The target is an alpha/beta hydrolase from Pseudomonadota: MTISMKEETCPSCSKGRTHTWTSADGLRLAGESWGDPLGAPVILLHSSGQTRHAWSGIGHALGAAGFHAVAFDARGHGESDWSPTGNYSQIAMVRDLERVATLFDGRRPMLVGAGLGGGTSLLAVGEGFLDAAYWCSSTLRRVSSRTVSSVCSR

The starting design is a 69-residue minibinder: MSLKSAFSSVVIVARNNSTSPKTRRRLFKILWRFLFGDDSDDEEFEEAYRELKENLKEGKLVAAIELNV

Predicted starting complex, target first:
């Protein structure tokens, strides 16, 4: 388990820096970050069947724009470990997200999640693992129809 | 660089008291352009961002928007 902030600049600031974390149940999680470590923190969560590389374009753009963006491979995907006990529950994935969020030293990140990653993001906020105080959501459909919904909880 | 990801939906969770409104708008615009292409000044972007702002009014710490790509 290693979280390193020793490399203060990447030779190519557009390319991500690699990271690893250890989950609460001992899995190695692999990830990549872009941008200024003091920039506004963002975590990008991929969908099932993808890896963190689905976010490389956005991660690069956010880094160039002054954000501190992080993407990681969910358990059982990419370079992250598979669970030897078969634990792929949403709670386990929220715990993984909490470990990744330690990169920001207590600053609360914005979460951007696709599919499975979206569900993980909503559960993390709803269960209060990253913030127990309050949250609200809305839904929009692209292009062919528009559906807006919001969910607020305390 | 991959602009045409296979995303079916994207959820964005924003926090009222951790990031300035200008920074949140900039994040949202970058994501919108990546997911839907250029010409980000369309009515749908402004409506989506207005919805995010309204959900983040005083007294709410967190809001989320789901975008169907």
């Amino acid at each position: 388990m290693t979280i390193s902030m020793k490399e203060e600049t990447c030779p190519s600031c557009s390319k991500g820096r690699t990271h690893t974390w250890t989950s609460a149940d001992g899995l190695r999680l692999a990830g990549e970050s872009w941008g200024d470590p003091l920039g506004a923190p963002v975590i990008l969560l991929h969908s099932s069947g993808q890896t963190r590389h689905a976010w490389s374009g956005i991660g690069h753009a956010l880094g160039a724009a002054g954000f501190h963006a992080v993407a990681f491979d969910a358990r059982g995907h990419g370079e992250s470990d598979w669970s030897p006990t078969g634990n792929y529950s949403q709670i386990a994935m929220v715990r993984d997200l909490e470990r990744v969020a330690t990169l920001f030293d207590g600053r609360r990140p914005m979460l951007v999640g696709a599919g499975l990653g979206g569900g993980t993001s909503l559960l993390a906020v709803g269960e209060g693992f990253l913030d127990a105080a309050y949250w609200c959501s809305s839904t929009l459909r692209r292009v062919s129809s528009r559906t807006v919904s919001s969910v607020c909880s305390r | 660089m991959s602009l045409k990801s296979a995303f079916s939906s994207v959820v964005i969770v924003a926090r009222n008291n951790s990031t300035s409104p200008k920074t949140r708008r900039r994040l949202f615009k970058i994501l919108w352009r990546f997911l839907f292409g250029d010409d980000s000044d369309d009515e749908e972007f402004e409506e989506a961002y207005r919805e995010l702002k309204e959900n983040l009014k005083e007294g709410k710490l967190v809001a989320a928007i789901e975008l169907n790509v």

The site is largely hydrophobic. The binder's first strand pairs with the target backbone at L111, G113 and G115, its second helix lies against target I58, L62 and F67, and its second strand runs along target S138 and L140. All structures and outcomes here are model predictions, untested by experiment. Each round is compared with the parent, the best design so far.

## Round 1: A14I/T19L

Next to the parent, the A14I/T19L variant is predicted to bind worse. Strand residue A14 and loop residue T19 only graze target M110, while both larger replacements pack against it. That looks like suitable chemistry, so the contacts don't explain the loss.

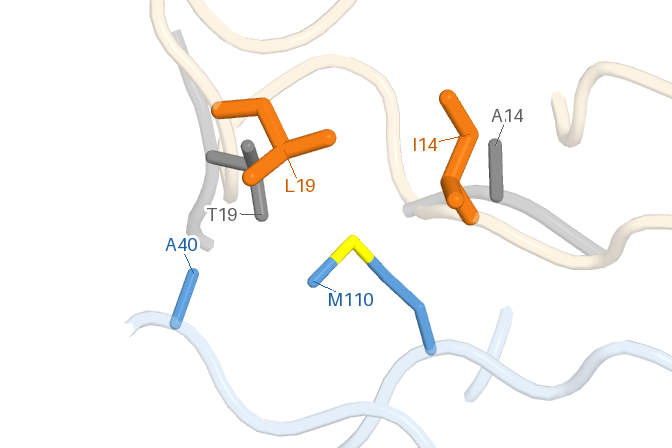
A14I/T19L near target A40 and M110, with old side chains gray, new ones orange and target residues blue. These views use one predicted model apiece and draw its polar contacts as dashes; the description keeps to bonds found in a majority of the models.

## Round 2: E66D/L67V

If the binder takes on E66D/L67V, its engagement will likely be impaired. In the second strand, position 66 loses its backbone hydrogen bonds to target S138 and L140, position 67 leaves L140, and the pose shifts. Aspartate's poor strand propensity and valine's shorter reach could both contribute.

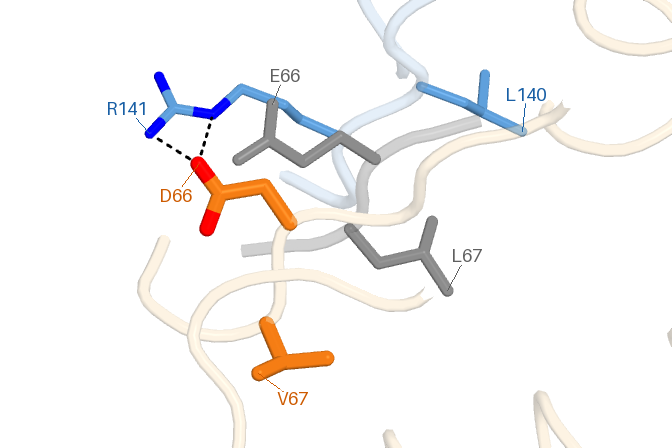
E66D/L67V near target L140 and R141, with the old binder overlaid on the new pose.

## Round 3: A6Q/A64V

In this model, A6Q/A64V appears to leave the binder worse at binding. Q6, in the first helix, only brushes the target. Position 64 trades backbone pairing with target S138 for packing on V151, and the binder moves, possibly to accommodate the branched side chain.

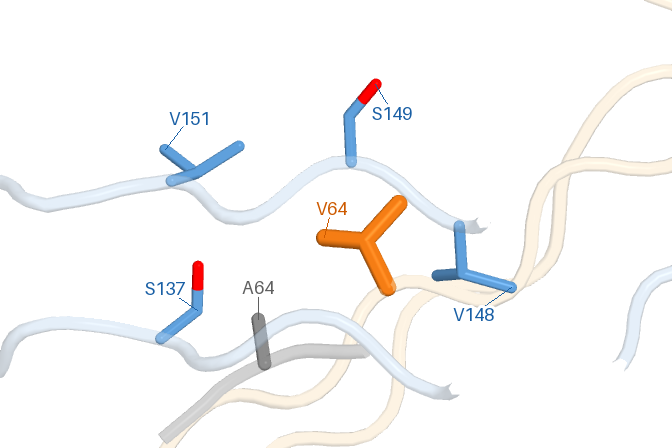
A64V near target S137 and V151, with the old binder overlaid on the new pose.

## Round 4: S9I/I65N

The modeled complex suggests that S9I/I65N loosens binding. Position 9 loses its backbone bond to target G115, and N65 gives up isoleucine's packing on S138. Binder V10 replaces V11 as the partner of target G113, suggesting that the first strand has slipped out of register.

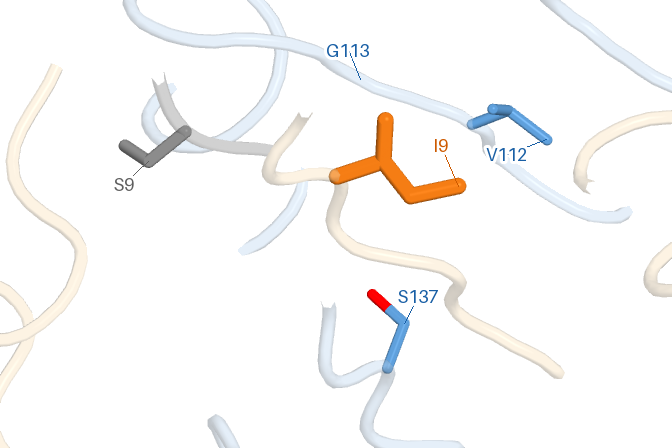
S9I near target V112, G113 and S137, with the old binder overlaid on the new pose.

## Round 5: F36L/K60L

What F36L/K60L does to predicted binding is weaken it. F36, in the second helix, packs and hydrogen-bonds with target R142, whereas leucine makes no lasting contact. Loop position 60 moves from target C152 to V125, while binder V62 loses V125, so the new packing may be merely an exchange.

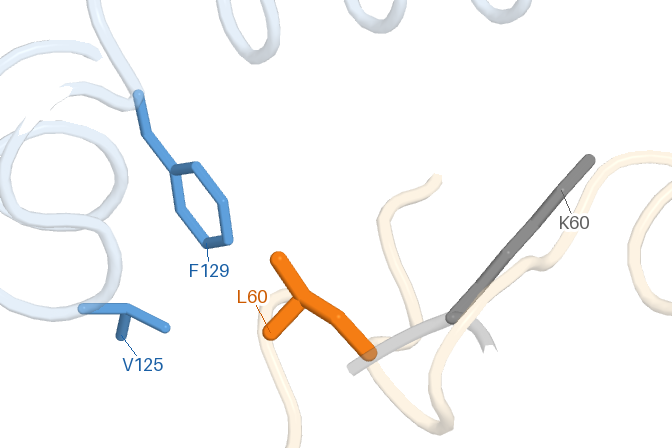
K60L near target V125 and F129, with the old binder overlaid on the new pose.

## Round 6: V62I/A64Q

Under V62I/A64Q, the interface is expected to become weaker. In a shifted pose, binder I62 leaves target V125 for a broader patch including L122, L130 and W135. Q64 keeps backbone pairing with target S138 and adds L140. These apparent gains leave the result unexplained.

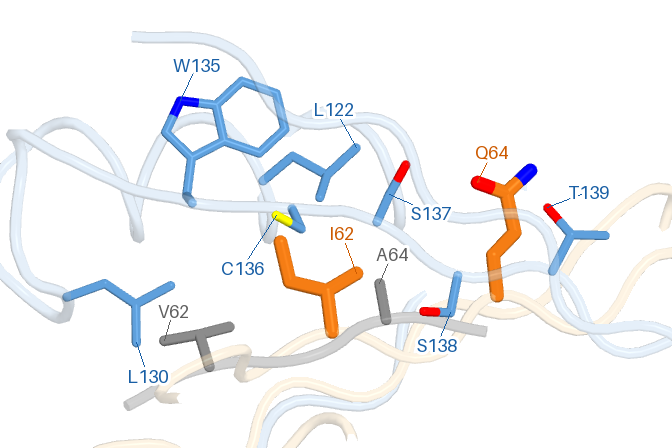
V62I/A64Q near target L122, W135 and S138, with the old binder overlaid on the new pose.

## Round 7: M1L/L35Q

The M1L/L35Q variant binds worse than the parent in the prediction. Neither position holds a target contact before or after, yet the pose moves and binder F7 leaves target A54, W55 and A114. The effect may be indirect, perhaps through polar glutamine unsettling the second helix.

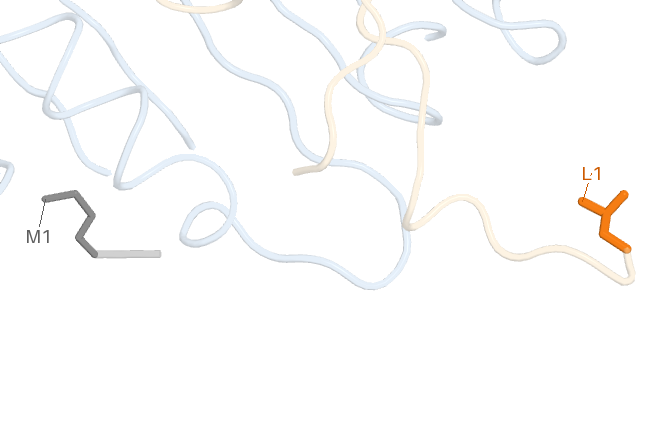
M1L, with the old binder overlaid on the new pose and no target residue close enough to draw.

## Round 8: L35F/A64G

With L35F/A64G, engagement will likely be impaired. The larger F35 reaches target I58, but G64 loses the backbone bond to S138 and the pose shifts. Flexible glycine may loosen the second strand, though the two changes can't be separated.

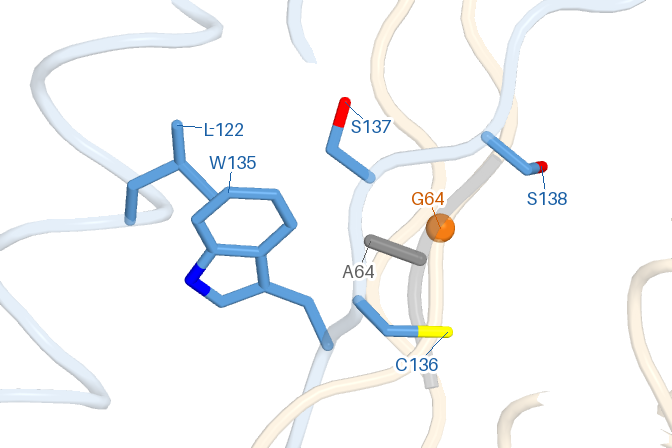
A64G near target C136, S137 and S138.

## Round 9: V13L/G59N

V13L/G59N appears to leave the modeled binder worse at binding. L13 retains backbone pairing with target L111 but no longer packs on it, so valine's compact, branched shape may fit better. Loop position 59 goes from skimming target Y134 to skimming E127.

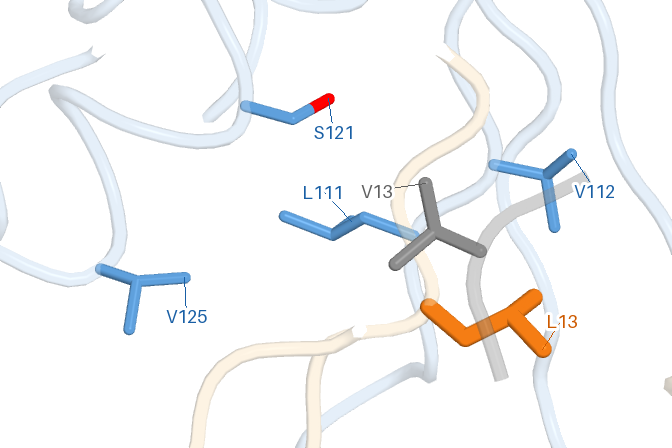
V13L near target L111, S121 and V125.

## Round 10: L27H/E47K

The model suggests that L27H/E47K greatly loosens binding. L27 in the second helix nestles among target V42, L62, F67 and M110. Histidine touches only A40 and F67, and neighboring helix contacts rearrange. Position 47 stays off the target, making a polar ring in this greasy pocket the likelier cause.

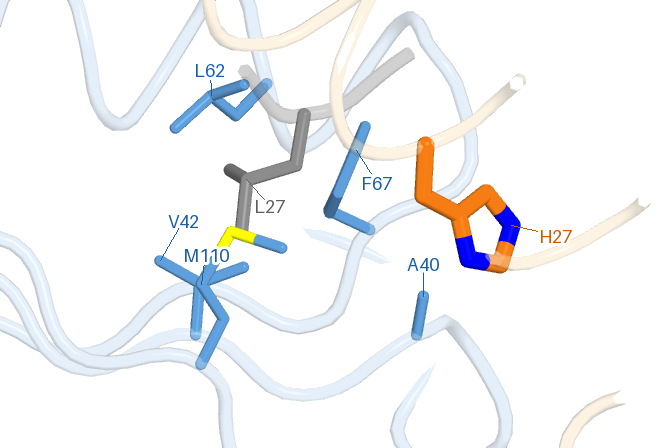
L27H near target V42, L62, F67 and M110.

## Round 11: N16F/L61S

The predicted effect of N16F/L61S is to strengthen binding, and this becomes the parent. Both are loop positions. Residue 16 has no stable target contact in either form, S61 gives up leucine's packing on target A133 and Y134, and binder K60 leaves target C152. Those contacts seem dispensable, but they don't explain the gain.

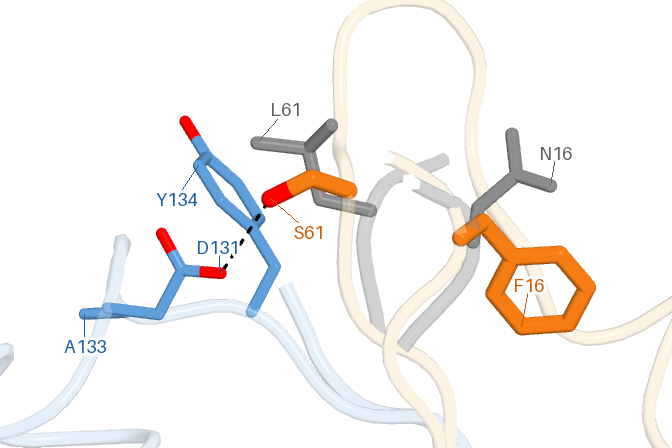
N16F/L61S near target D131, A133 and Y134.

## Round 12: T19L/V62S

Under T19L/V62S, the modeled interface becomes weaker. L19 adds target A40 to the M110 packing that threonine now makes. Binder S62 still touches target V125 but offers less hydrophobic surface, a plausible cost. The pose also shifts, and binder R15 loses its hydrogen bond to the backbone of target P109.

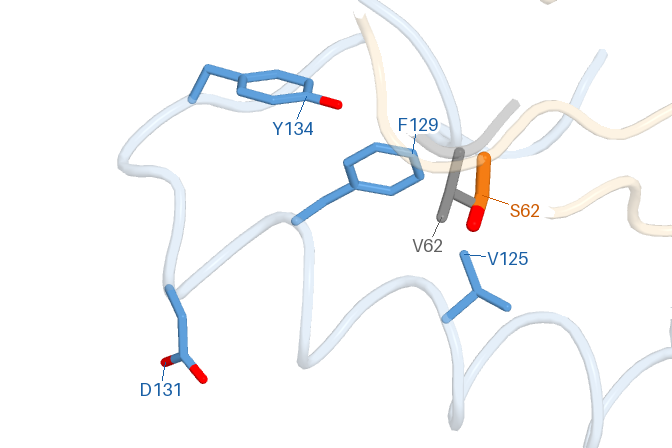
V62S near target V125, F129 and Y134.

## Round 13: V13T/F34M

Next to the parent, V13T/F34M is predicted to bind far worse. Parent V13 packs on target L111 and V125. Threonine adds a hydrogen bond to the L111 backbone but packs only on V125, and binder R15 loses target P109. M34 keeps phenylalanine's contacts with target G57 and I58 and adds A61. A hydroxyl in a hydrophobic spot is one suspect, and the lost aromatic ring another.

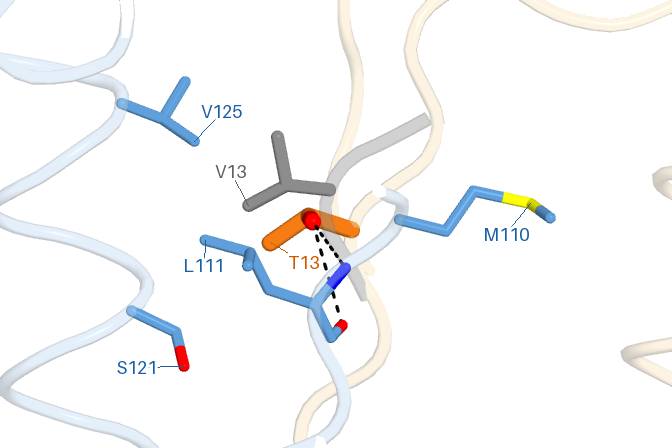
V13T near target L111, S121 and V125.

## Round 14: V13T/E54R

If the binder takes on V13T/E54R, engagement will likely be severely impaired. T13 makes the same extra hydrogen bond, this time keeping target L111 packing and losing V125, and binder R15 again loses target P109. Position 54, in the third helix, stays clear of the target. Large losses with different partners point toward threonine, although it is never tried alone.

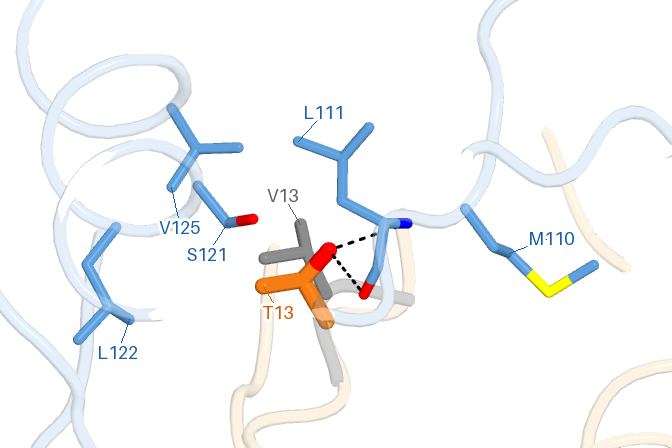
V13T near target L111, L122 and V125.

## Round 15: F7D/I30V

In this model, F7D/I30V leaves the binder much worse at binding. F7 in the first helix covers target A54, W55 and A114, while aspartate holds none of them. V30 keeps isoleucine's contact with target L62 and adds A61. Putting a charge against a nonpolar patch is probably the bigger problem.

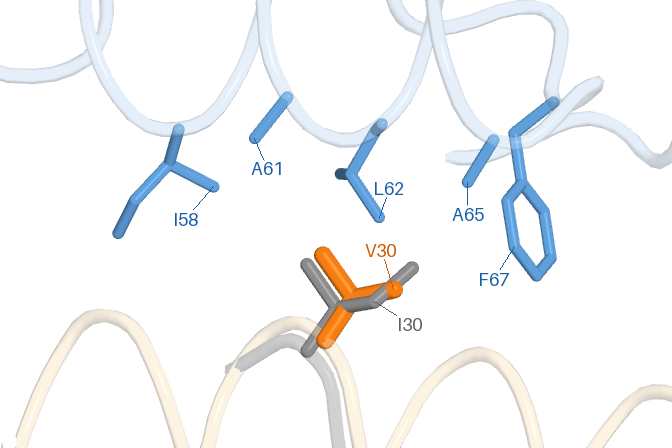
I30V near target I58, A61 and L62.

## Round 16: T19V/E44T

The modeled complex suggests that T19V/E44T loosens binding. V19 keeps target M110 and adds A40, while position 44 in the third helix loses glancing contact with target S144 and R146. Glutamate may have offered some attraction to that arginine, but the evidence is thin.

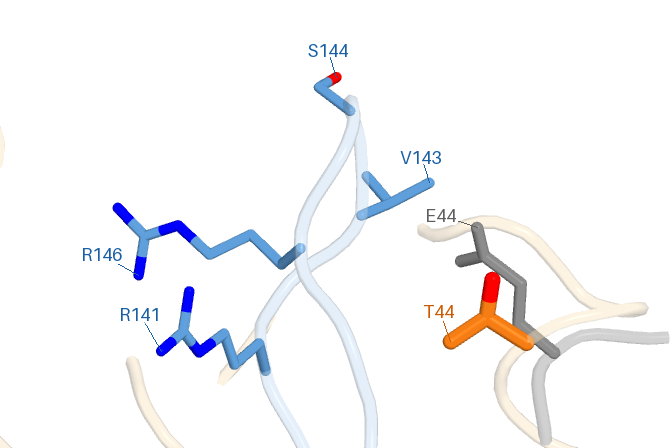
E44T near target R141, S144 and R146.

## Round 17: A14I/T19L

What A14I/T19L does to predicted binding on this parent is strengthen it, and the pair is kept. Position 14 still only grazes target M110, and leucine packs there as threonine did. The pose shifts: binder V10 gains target A114 and R15 gains M110, while R26 loses target F67 and L27 loses L62. The same pair fared worse in round 1, so its benefit seems to depend on the N16F/L61S background.

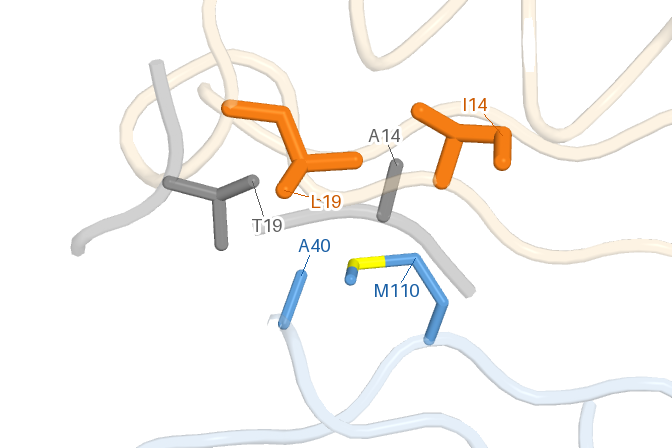
A14I/T19L near target A40 and M110.

## The resulting design

The best design carries A14I/N16F/T19L/L61S and is predicted to bind far better than the start: MSLKSAFSSVVIVIRFNSLSPKTRRRLFKILWRFLFGDDSDDEEFEEAYRELKENLKEGKSVAAIELNV

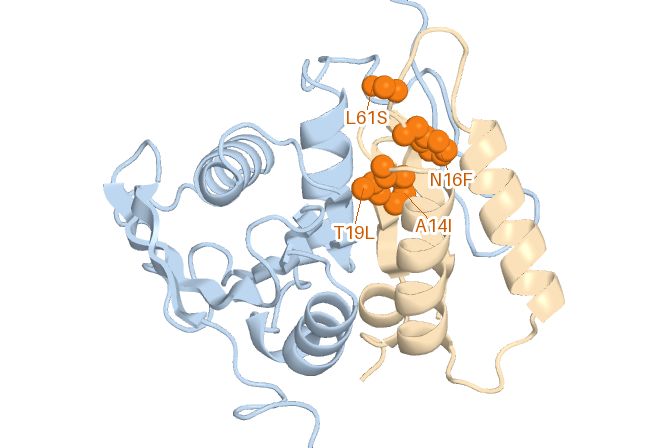
The final complex, with the target pale blue, the binder pale orange and the changed side chains as orange spheres.

The predictions favor a paired strand beside a hydrophobic helix face. Binder S9, V11 and V13 pair with the backbone of target G115, G113 and L111. Compact hydrophobic side chains suit binder positions 10, 11 and 13, facing target A114, L122 and V125. Binder R15 bonds to the target P109 backbone despite the like charge of nearby R108, and L19 covers target M110.

On the helix, the predictions favor nonpolar L27, I30, L31 and F34 against target V42, W55, I58, L62 and F67. Binder T23 also rests on target F67, and R26 bonds to the backbone of target A65.

Polar replacements at binder 13 and 27, or aspartate at 7, accompany the largest predicted losses and are best avoided, though F7 makes no steady contact in the final pose. The second strand also drops out of the final contacts, yet every variant altering it fared worse. Extra packing alone is a poor guide, and because every change came with a partner, these individual preferences remain inferences.